This site on a DUF1364 domain-containing protein poses a problem of mixed chemistry: a nanobody has to accommodate a helix bearing both positive and negative charges, polar and acidic loops, and a cluster of aromatic and aliphatic side chains. All structures and binding outcomes here come from prediction, with nothing measured.

Target sequence: MIKSKKIRESARGEDCTLRVSANCQDGETVVFCHLNTWFRGVGLKSPDLFGVYACYECHLLLDKSQVEFQDQLRALTETQMKLYDKGLLVVK

Starting nanobody: QVQLVESGGGLVQPGGSLRLSCAASGSTEGIALRGWYRQAPGEQRESVASMTSSGRTNYADSVKGRFTISRDNAKNTVALQMNSLKPEDTAVYYCHAVEPRETTYIDYWGQGTQVTVSS

Predicted starting complex, target first:
């Protein structure tokens, strides 16, 4: 299981990468939001590598399963590039 | 602990105006005032108006053009100017704030202030 407090805290001050709510908001409410990547017999939360930056309104839509997979994948890609730029994701 | 304190509710005639105010107190670092919800008896709580720190606003269709939200980040307050009030605006109005954590939120609600619009 990949866990990193630095990754989970990296959303502070960032823009929402989900951007699916008409009321999508600035960085004041953006948190690191795990995507649902369930495996049978594994814990319910995804590893900290598989999350997006979500504002409050977009987080609510994701929690209600109202975000299309295509938008989740786009947001994941954008978020991972931001983690790479921050040095929190490194390729050896 | 954070407390949200609403004020400004009351009884008003149709066509009248009220101004609601909400102040956050206590350990308010990291708290984002979101805006106002309302709930009439037997109905679900609904969003009335919200505002981000950048000034982006959103209003329920039923109140657009009549209600105006404003926010004072320095004073940790949010207000709702309610004009041209109608009987259907009768409800308990709640101030809402959120505290972002690493991956989740804590929601804060005020006690609610009653707004009654009747002849």
């Amino acid at each position: 299981m990949i866990k990193s407090k630095k990754i989970r805290e990296s959303a502070r001050g960032e823009d929402c990468t989900l951007r699916v709510s008409a009321n999508c908001q600035d960085g004041e409410t953006v948190v690191f939001c795990h995507l649902n990547t369930w495996f049978r017999g594994v814990g319910l939360k995804s590893p900290d590598l598989f999350g997006v930056y979500a504002c409050y309104e977009c987080h609510l839509l994701l929690d209600k399963s109202q975000v299309e997979f295509q938008d989740q994948l786009r947001a994941l890609t954008e978020t991972q590039m931001k983690l790479y730029d921050k040095g929190l994701l490194v390729v050896k | 602990q954070v407390q949200l304190v609403e004020s400004g509710g009351g009884l008003v005639q149709p066509g009248g105006s009220l101004r609601l105010s909400c102040a956050a107190s206590g350990s308010t670092e990291g708290i984002a005032l979101r805006g106002w919800y309302r709930q009439a008896p037997g109905e679900q709580r609904e969003s009335v108006a919200s505002m981000t720190s950048s000034g982006r606003t959103n209003y329920a269709d039923s109140v657009k053009g009549r209600f105006t939200i404003s926010r004072d980040n320095a004073k940790n307050t949010v207000a709702l100017q309610m004009n041209s009030l109608k009987p259907e605006d009768t409800a308990v109005y709640y101030c809402h704030a959120v505290e972002p954590r690493e991956t989740t939120y804590i929601d804060y609600w005020g006690q609610g202030t009653q707004v009654t619009v009747s002849s």

Numbering runs sequentially along each chain, without an antibody scheme. At the outset, the nanobody's CDR1 and CDR2 face the target loop from N23 to E28, while CDR3 reaches from target Y56 across V31 and F32 to the helix carrying K5, R8 and E9. Mutations are always in the nanobody, and each design is built on and compared with the working design, the best so far.

L33A+N58D is predicted to be tolerated. Position 33 in CDR1 only grazes the target with either side chain, and in CDR2 the aspartate loosens the packing that N58 had against target N23. Hydrogen bonds are gained and lost elsewhere, perhaps cancelling out, and the starting nanobody remains the working design.

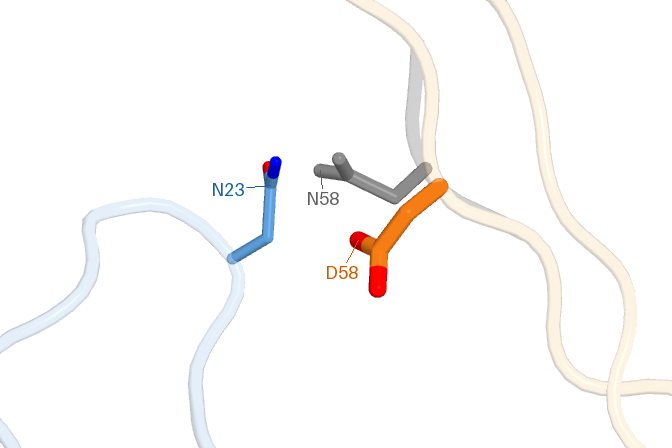
N58D near target N23, with the old binder laid onto the new pose; close-ups show the old side chain in gray, the new in orange and target residues in blue. Each close-up shows one of several predicted models, with close polar atoms joined by dashes; the description keeps to bonds found in a majority of the models.

S54T+P100D underperforms in silico and is dropped. T54 adds a hydrogen bond to target E28, and D100 in CDR3 reaches target V31 as well as T29, which the proline already touched. Placing a carboxylate against valine may be costly, but the two mutations cannot be judged separately.

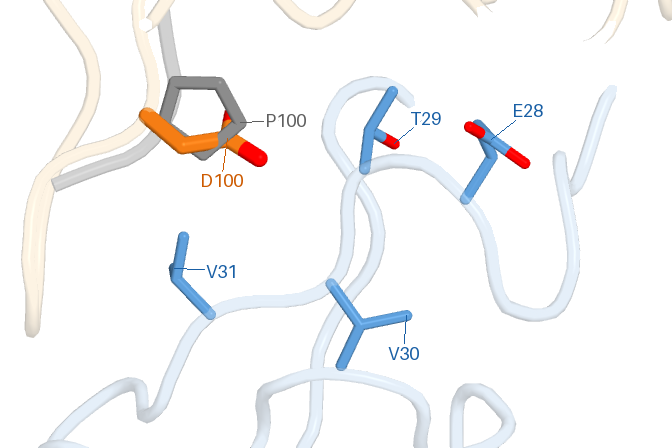
P100D with target E28, T29, V30 and V31.

For S54R+T103M, predicted binding is essentially unchanged, so neither is kept. R54 forms a salt bridge with target D15 where serine barely reached the target. M103 keeps threonine's packing on target R8 and F32 and adds H34, but the backbone hydrogen bond to H59 disappears, as do those from nanobody S53 to target E28.

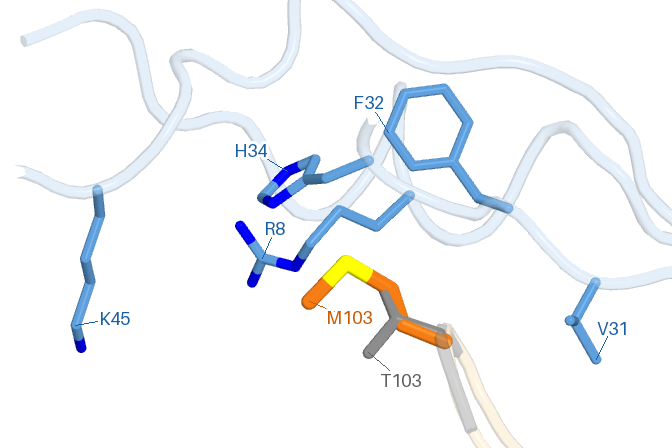
T103M with target R8, V31, F32, H34 and K45.

Y105D is predicted to diminish binding sharply and is discarded. This CDR3 tyrosine packs among target T29, V31, Y56 and H59 and hydrogen-bonds to the backbone of T29, A54 and Y56. The aspartate variant cannot be placed reliably, plausibly because a short, charged side chain neither fills the pocket nor reaches those backbone groups.

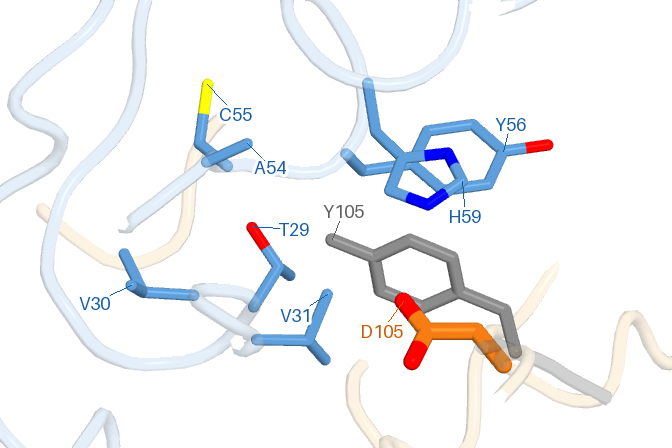
Y105D laid onto the earlier pose, among target T29, V31, A54, Y56 and H59.

I31N+T103F underperforms badly in silico, yielding no credible complex, and is set aside. I31 in CDR1 only brushes target E28, whereas T103 sits against target R8 and F32. A phenyl ring may be too bulky there, although I31N could also disturb its own loop.

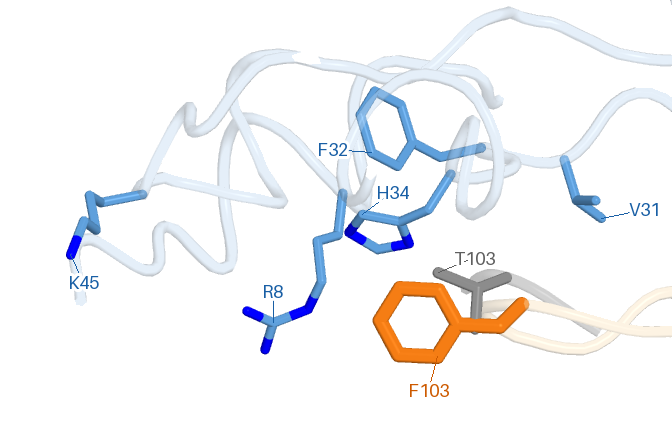
T103F with target R8, V31, F32, H34 and K45.

S53H+R56F is predicted to boost binding and becomes the working design. Both CDR2 positions give up hydrogen bonds, S53 to target D26 and E28 and R56 to the backbone of target C24, and neither replacement makes a firm contact. Instead, nanobody T52 and S54 now hydrogen-bond to target E28, and L33 packs on target Y56. The benefit may come from this resettling of the loops and cannot be assigned to either mutation.

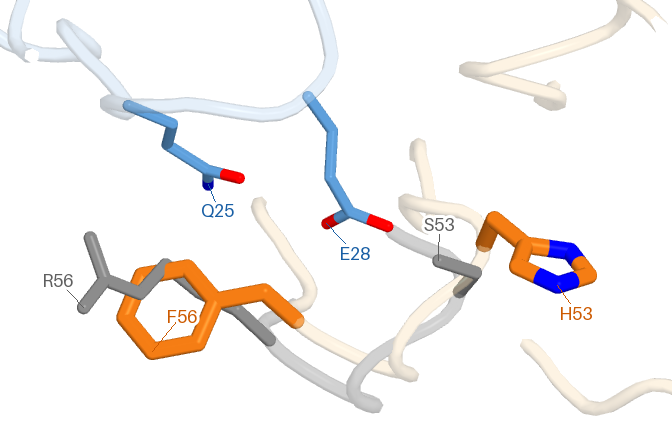
S53H+R56F near target Q25 and E28, with the old binder laid onto the new pose.

F56L is predicted to be tolerated, with no gain. Neither side chain holds a consistent contact with the target, which suggests that the aromatic ring is dispensable. The working design keeps F56.

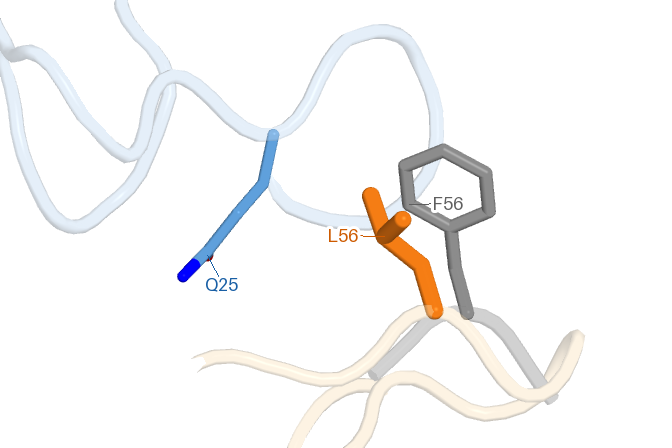
F56L near target Q25.

E102L outperforms the working design in silico and replaces it. The CDR3 glutamate forms salt bridges with target K5 and R8 but also lies close to the like charge of E9. Leucine packs against all three and preserves the backbone-to-backbone hydrogen bond with target F32. Removing the repulsion and covering the aliphatic stems of these residues appears to be worth more than the exposed salt bridges.

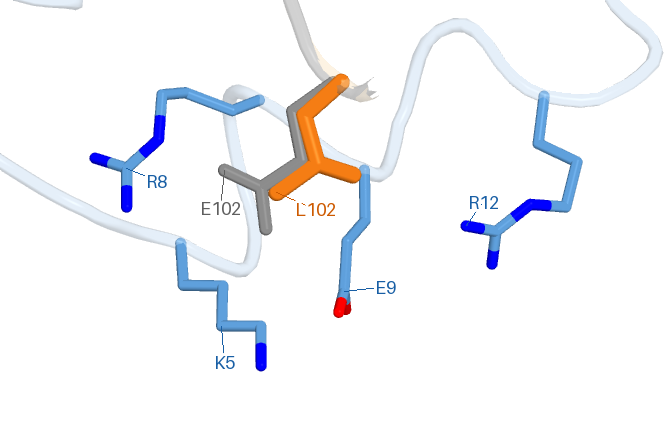
E102L with target K5, R8, E9 and R12.

P100L+Y105G is predicted to be severely damaging and is not retained; no dependable binding mode emerges. P100 only skims target E28, T29 and V31, while glycine removes the whole side chain from the tyrosine's pocket. That loss is the likelier cause, though replacing proline may also loosen CDR3.

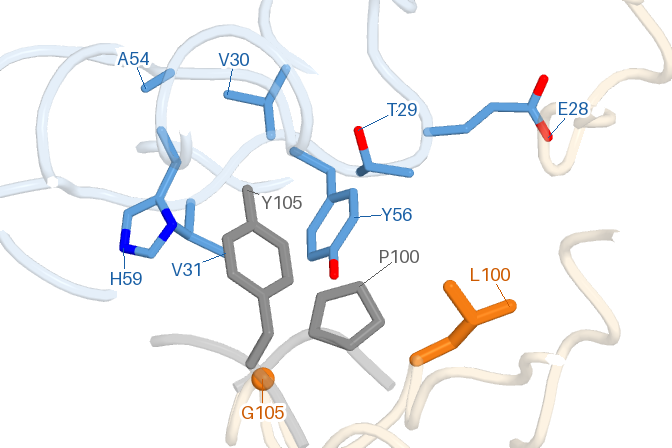
P100L+Y105G laid onto the earlier pose, with target E28, T29, V31, Y56 and H59.

With R101K+T103H, predicted binding diminishes steeply, and the pair is dropped. Position 101 barely reaches target V31 as either arginine or lysine. In the working design T103 packs on target R8, F32 and H34, but histidine retains only R8, suggesting that a ring fits this spot poorly.

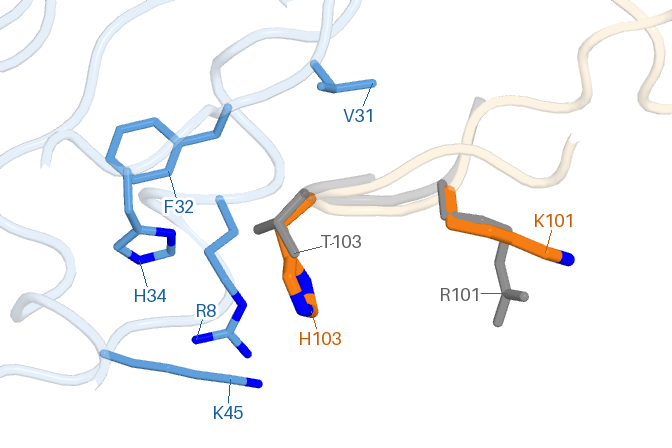
R101K+T103H with target R8, V31, F32, H34 and K45.

Y105H+D107F underperforms by a wide margin in silico and is discarded, with no trustworthy pose to inspect. Histidine is shorter than tyrosine and lacks its hydroxyl, and phenylalanine cannot reproduce the hydrogen bond from D107 to target Y56. Both mutations alter contacts with Y56, and either could be responsible.

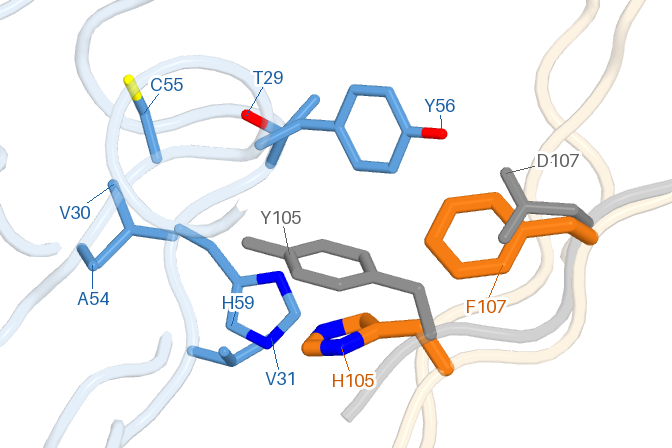
Y105H+D107F laid onto the earlier pose, with target T29, V31, A54, Y56 and H59.

P100E+T103Y is predicted to be highly damaging and is left behind. The complex cannot be modelled with confidence. Tyrosine puts another ring where threonine fits against target R8, F32 and H34, while glutamate brings negative charge near target E28, so crowding and repulsion are both possible explanations.

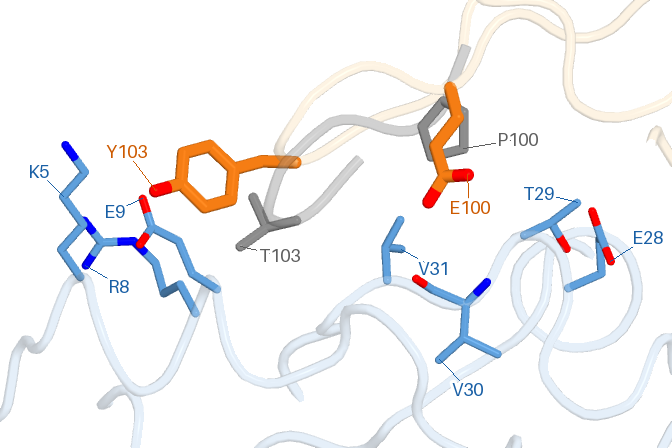
P100E+T103Y with target K5, R8, E9, E28, T29 and V31.

A32H+S54H is predicted to diminish binding greatly, leaving no reliable pose, and is not adopted. A32 in CDR1 lightly touches target E28 and T29, and S54 hydrogen-bonds to E28 through both backbone and side chain. Two imidazoles in place of these small residues may crowd the target loop.

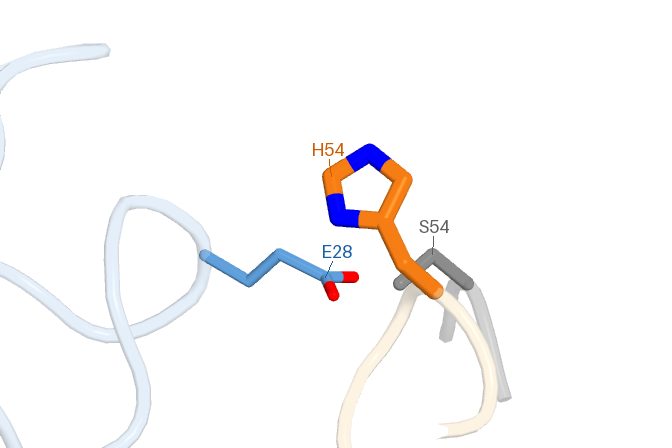
S54H laid onto the earlier pose, beside target E28.

Y105L underperforms heavily in silico and is also discarded. No convincing complex forms, so hydrophobicity alone seems insufficient here. Short, branched leucine lacks both the flat ring that packs against target Y56 and H59 and the hydroxyl that can bond to the target backbone.

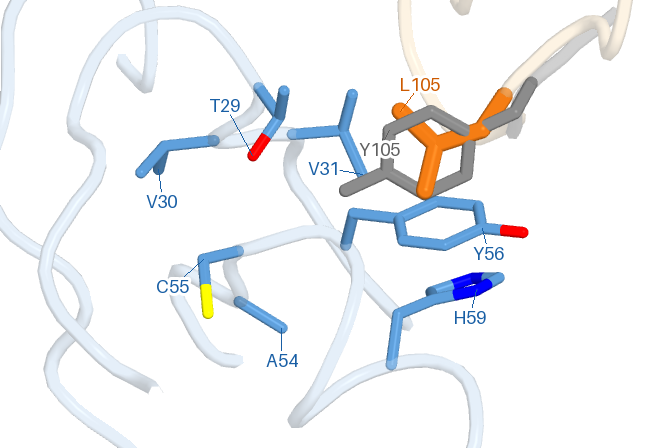
Y105L among target T29, V31, A54, Y56 and H59.

Y105M is predicted to be damaging, though less so than leucine, and tyrosine stays. Methionine keeps the packing on target T29, V31, Y56 and H59 but loses the hydrogen bonds to the backbone. Its longer, flexible chain probably fills enough of the pocket to hold the pose, and the remaining deficit points to the value of those bonds.

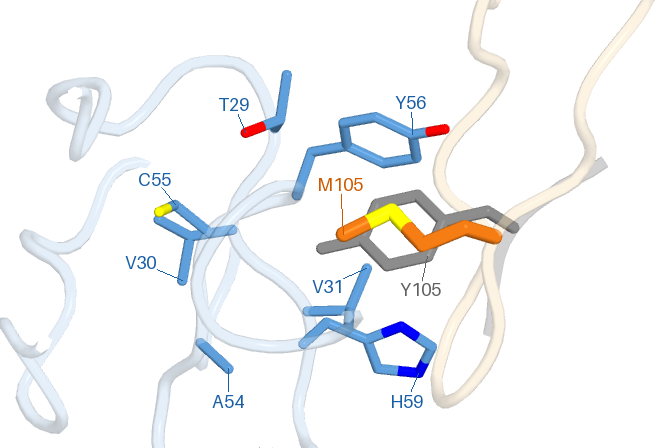
Y105M among target T29, V31, A54, Y56 and H59.

T104D makes no appreciable difference in silico and is not carried forward. Although flanked by closely engaged CDR3 residues, this position only grazes target V31 before and after, which probably explains why it accepts a charge.

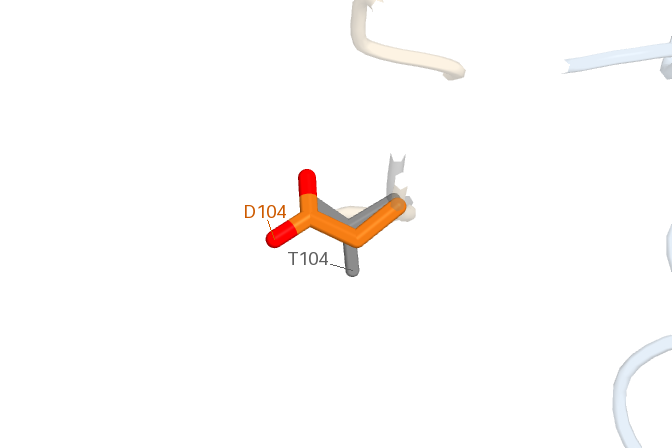
T104D, with no target residue close enough to be drawn.

S50I+L102R is predicted to be strongly damaging and is dropped. R102 gains a salt bridge with target E9 but sits near the positive K5 and R8, reversing glutamate's charge conflict. I50 in CDR2, like the serine, hardly touches the target, and nanobody L33 loses its packing on target Y56. Repulsion is a reasonable explanation, but S50I may contribute.

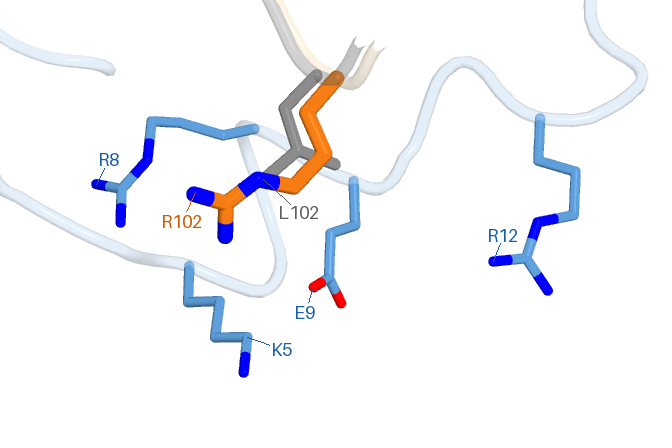
L102R with target K5, R8, E9 and R12.

D107L underperforms in silico, so the aspartate is retained. Leucine still packs on target Y56 but cannot hydrogen-bond to it, and the contact between nanobody L33 and Y56 is lost too. A polar partner appears to suit this tyrosine better than extra hydrophobic surface.

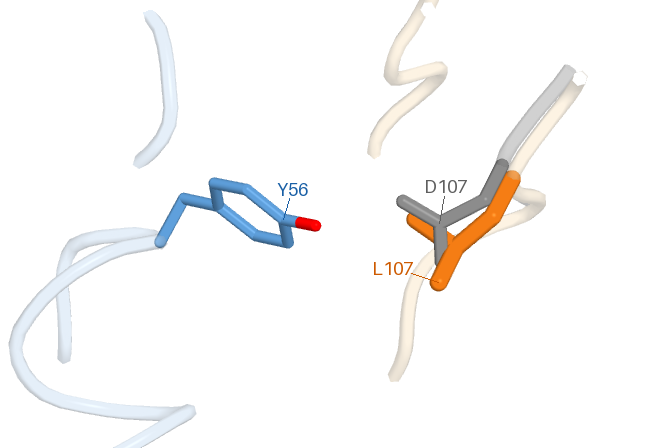
D107L beside target Y56.

The best design overall carries S53H+R56F+E102L and far outperforms the starting nanobody in silico. Its predicted interface is moderately confident, and in this model F56 does pack on target Q25, while H53 makes a backbone hydrogen bond to target E28.

Final nanobody: QVQLVESGGGLVQPGGSLRLSCAASGSTEGIALRGWYRQAPGEQRESVASMTHSGFTNYADSVKGRFTISRDNAKNTVALQMNSLKPEDTAVYYCHAVEPRLTTYIDYWGQGTQVTVSS

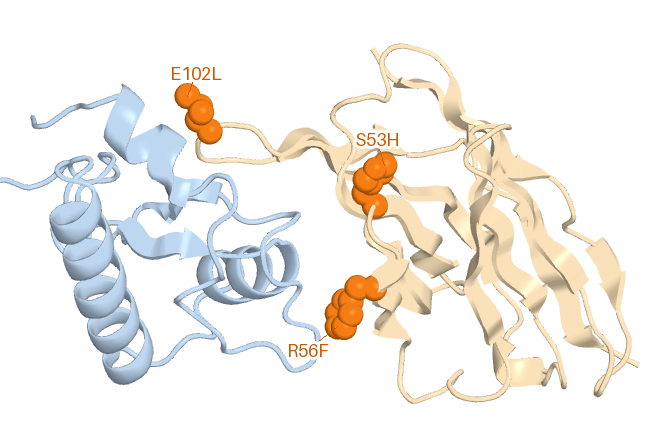
The whole final complex, with the target in pale blue, the binder in pale orange and side chains that differ from the start as orange spheres.

The predictions favor a binder anchored through CDR3, with tyrosine at 105 to fill the pocket lined by target T29, V31, Y56 and H59 and to hydrogen-bond to its backbone. Every replacement tried there fares worse. Target Y56 is further enclosed by nanobody L33, H96, V98 and D107, and position 107 does better with a hydrogen-bonding side chain than with leucine.

At 102, the models prefer a neutral, aliphatic residue against the mixed charges of target K5, R8 and E9, with the backbone paired to F32. Position 103 suits threonine and may accept methionine, whereas every design with a ring there does poorly, though always alongside a second mutation. In CDR2, the favored arrangement keeps H53 and a hydrophobic residue at 56, with small, polar T52 and S54 bonding to target E28; position 104 in CDR3 appears more permissive. The changes to avoid are removing the anchor tyrosine, adding rings at 103 or at both 32 and 54, and introducing a salt bridge that also brings like charges together.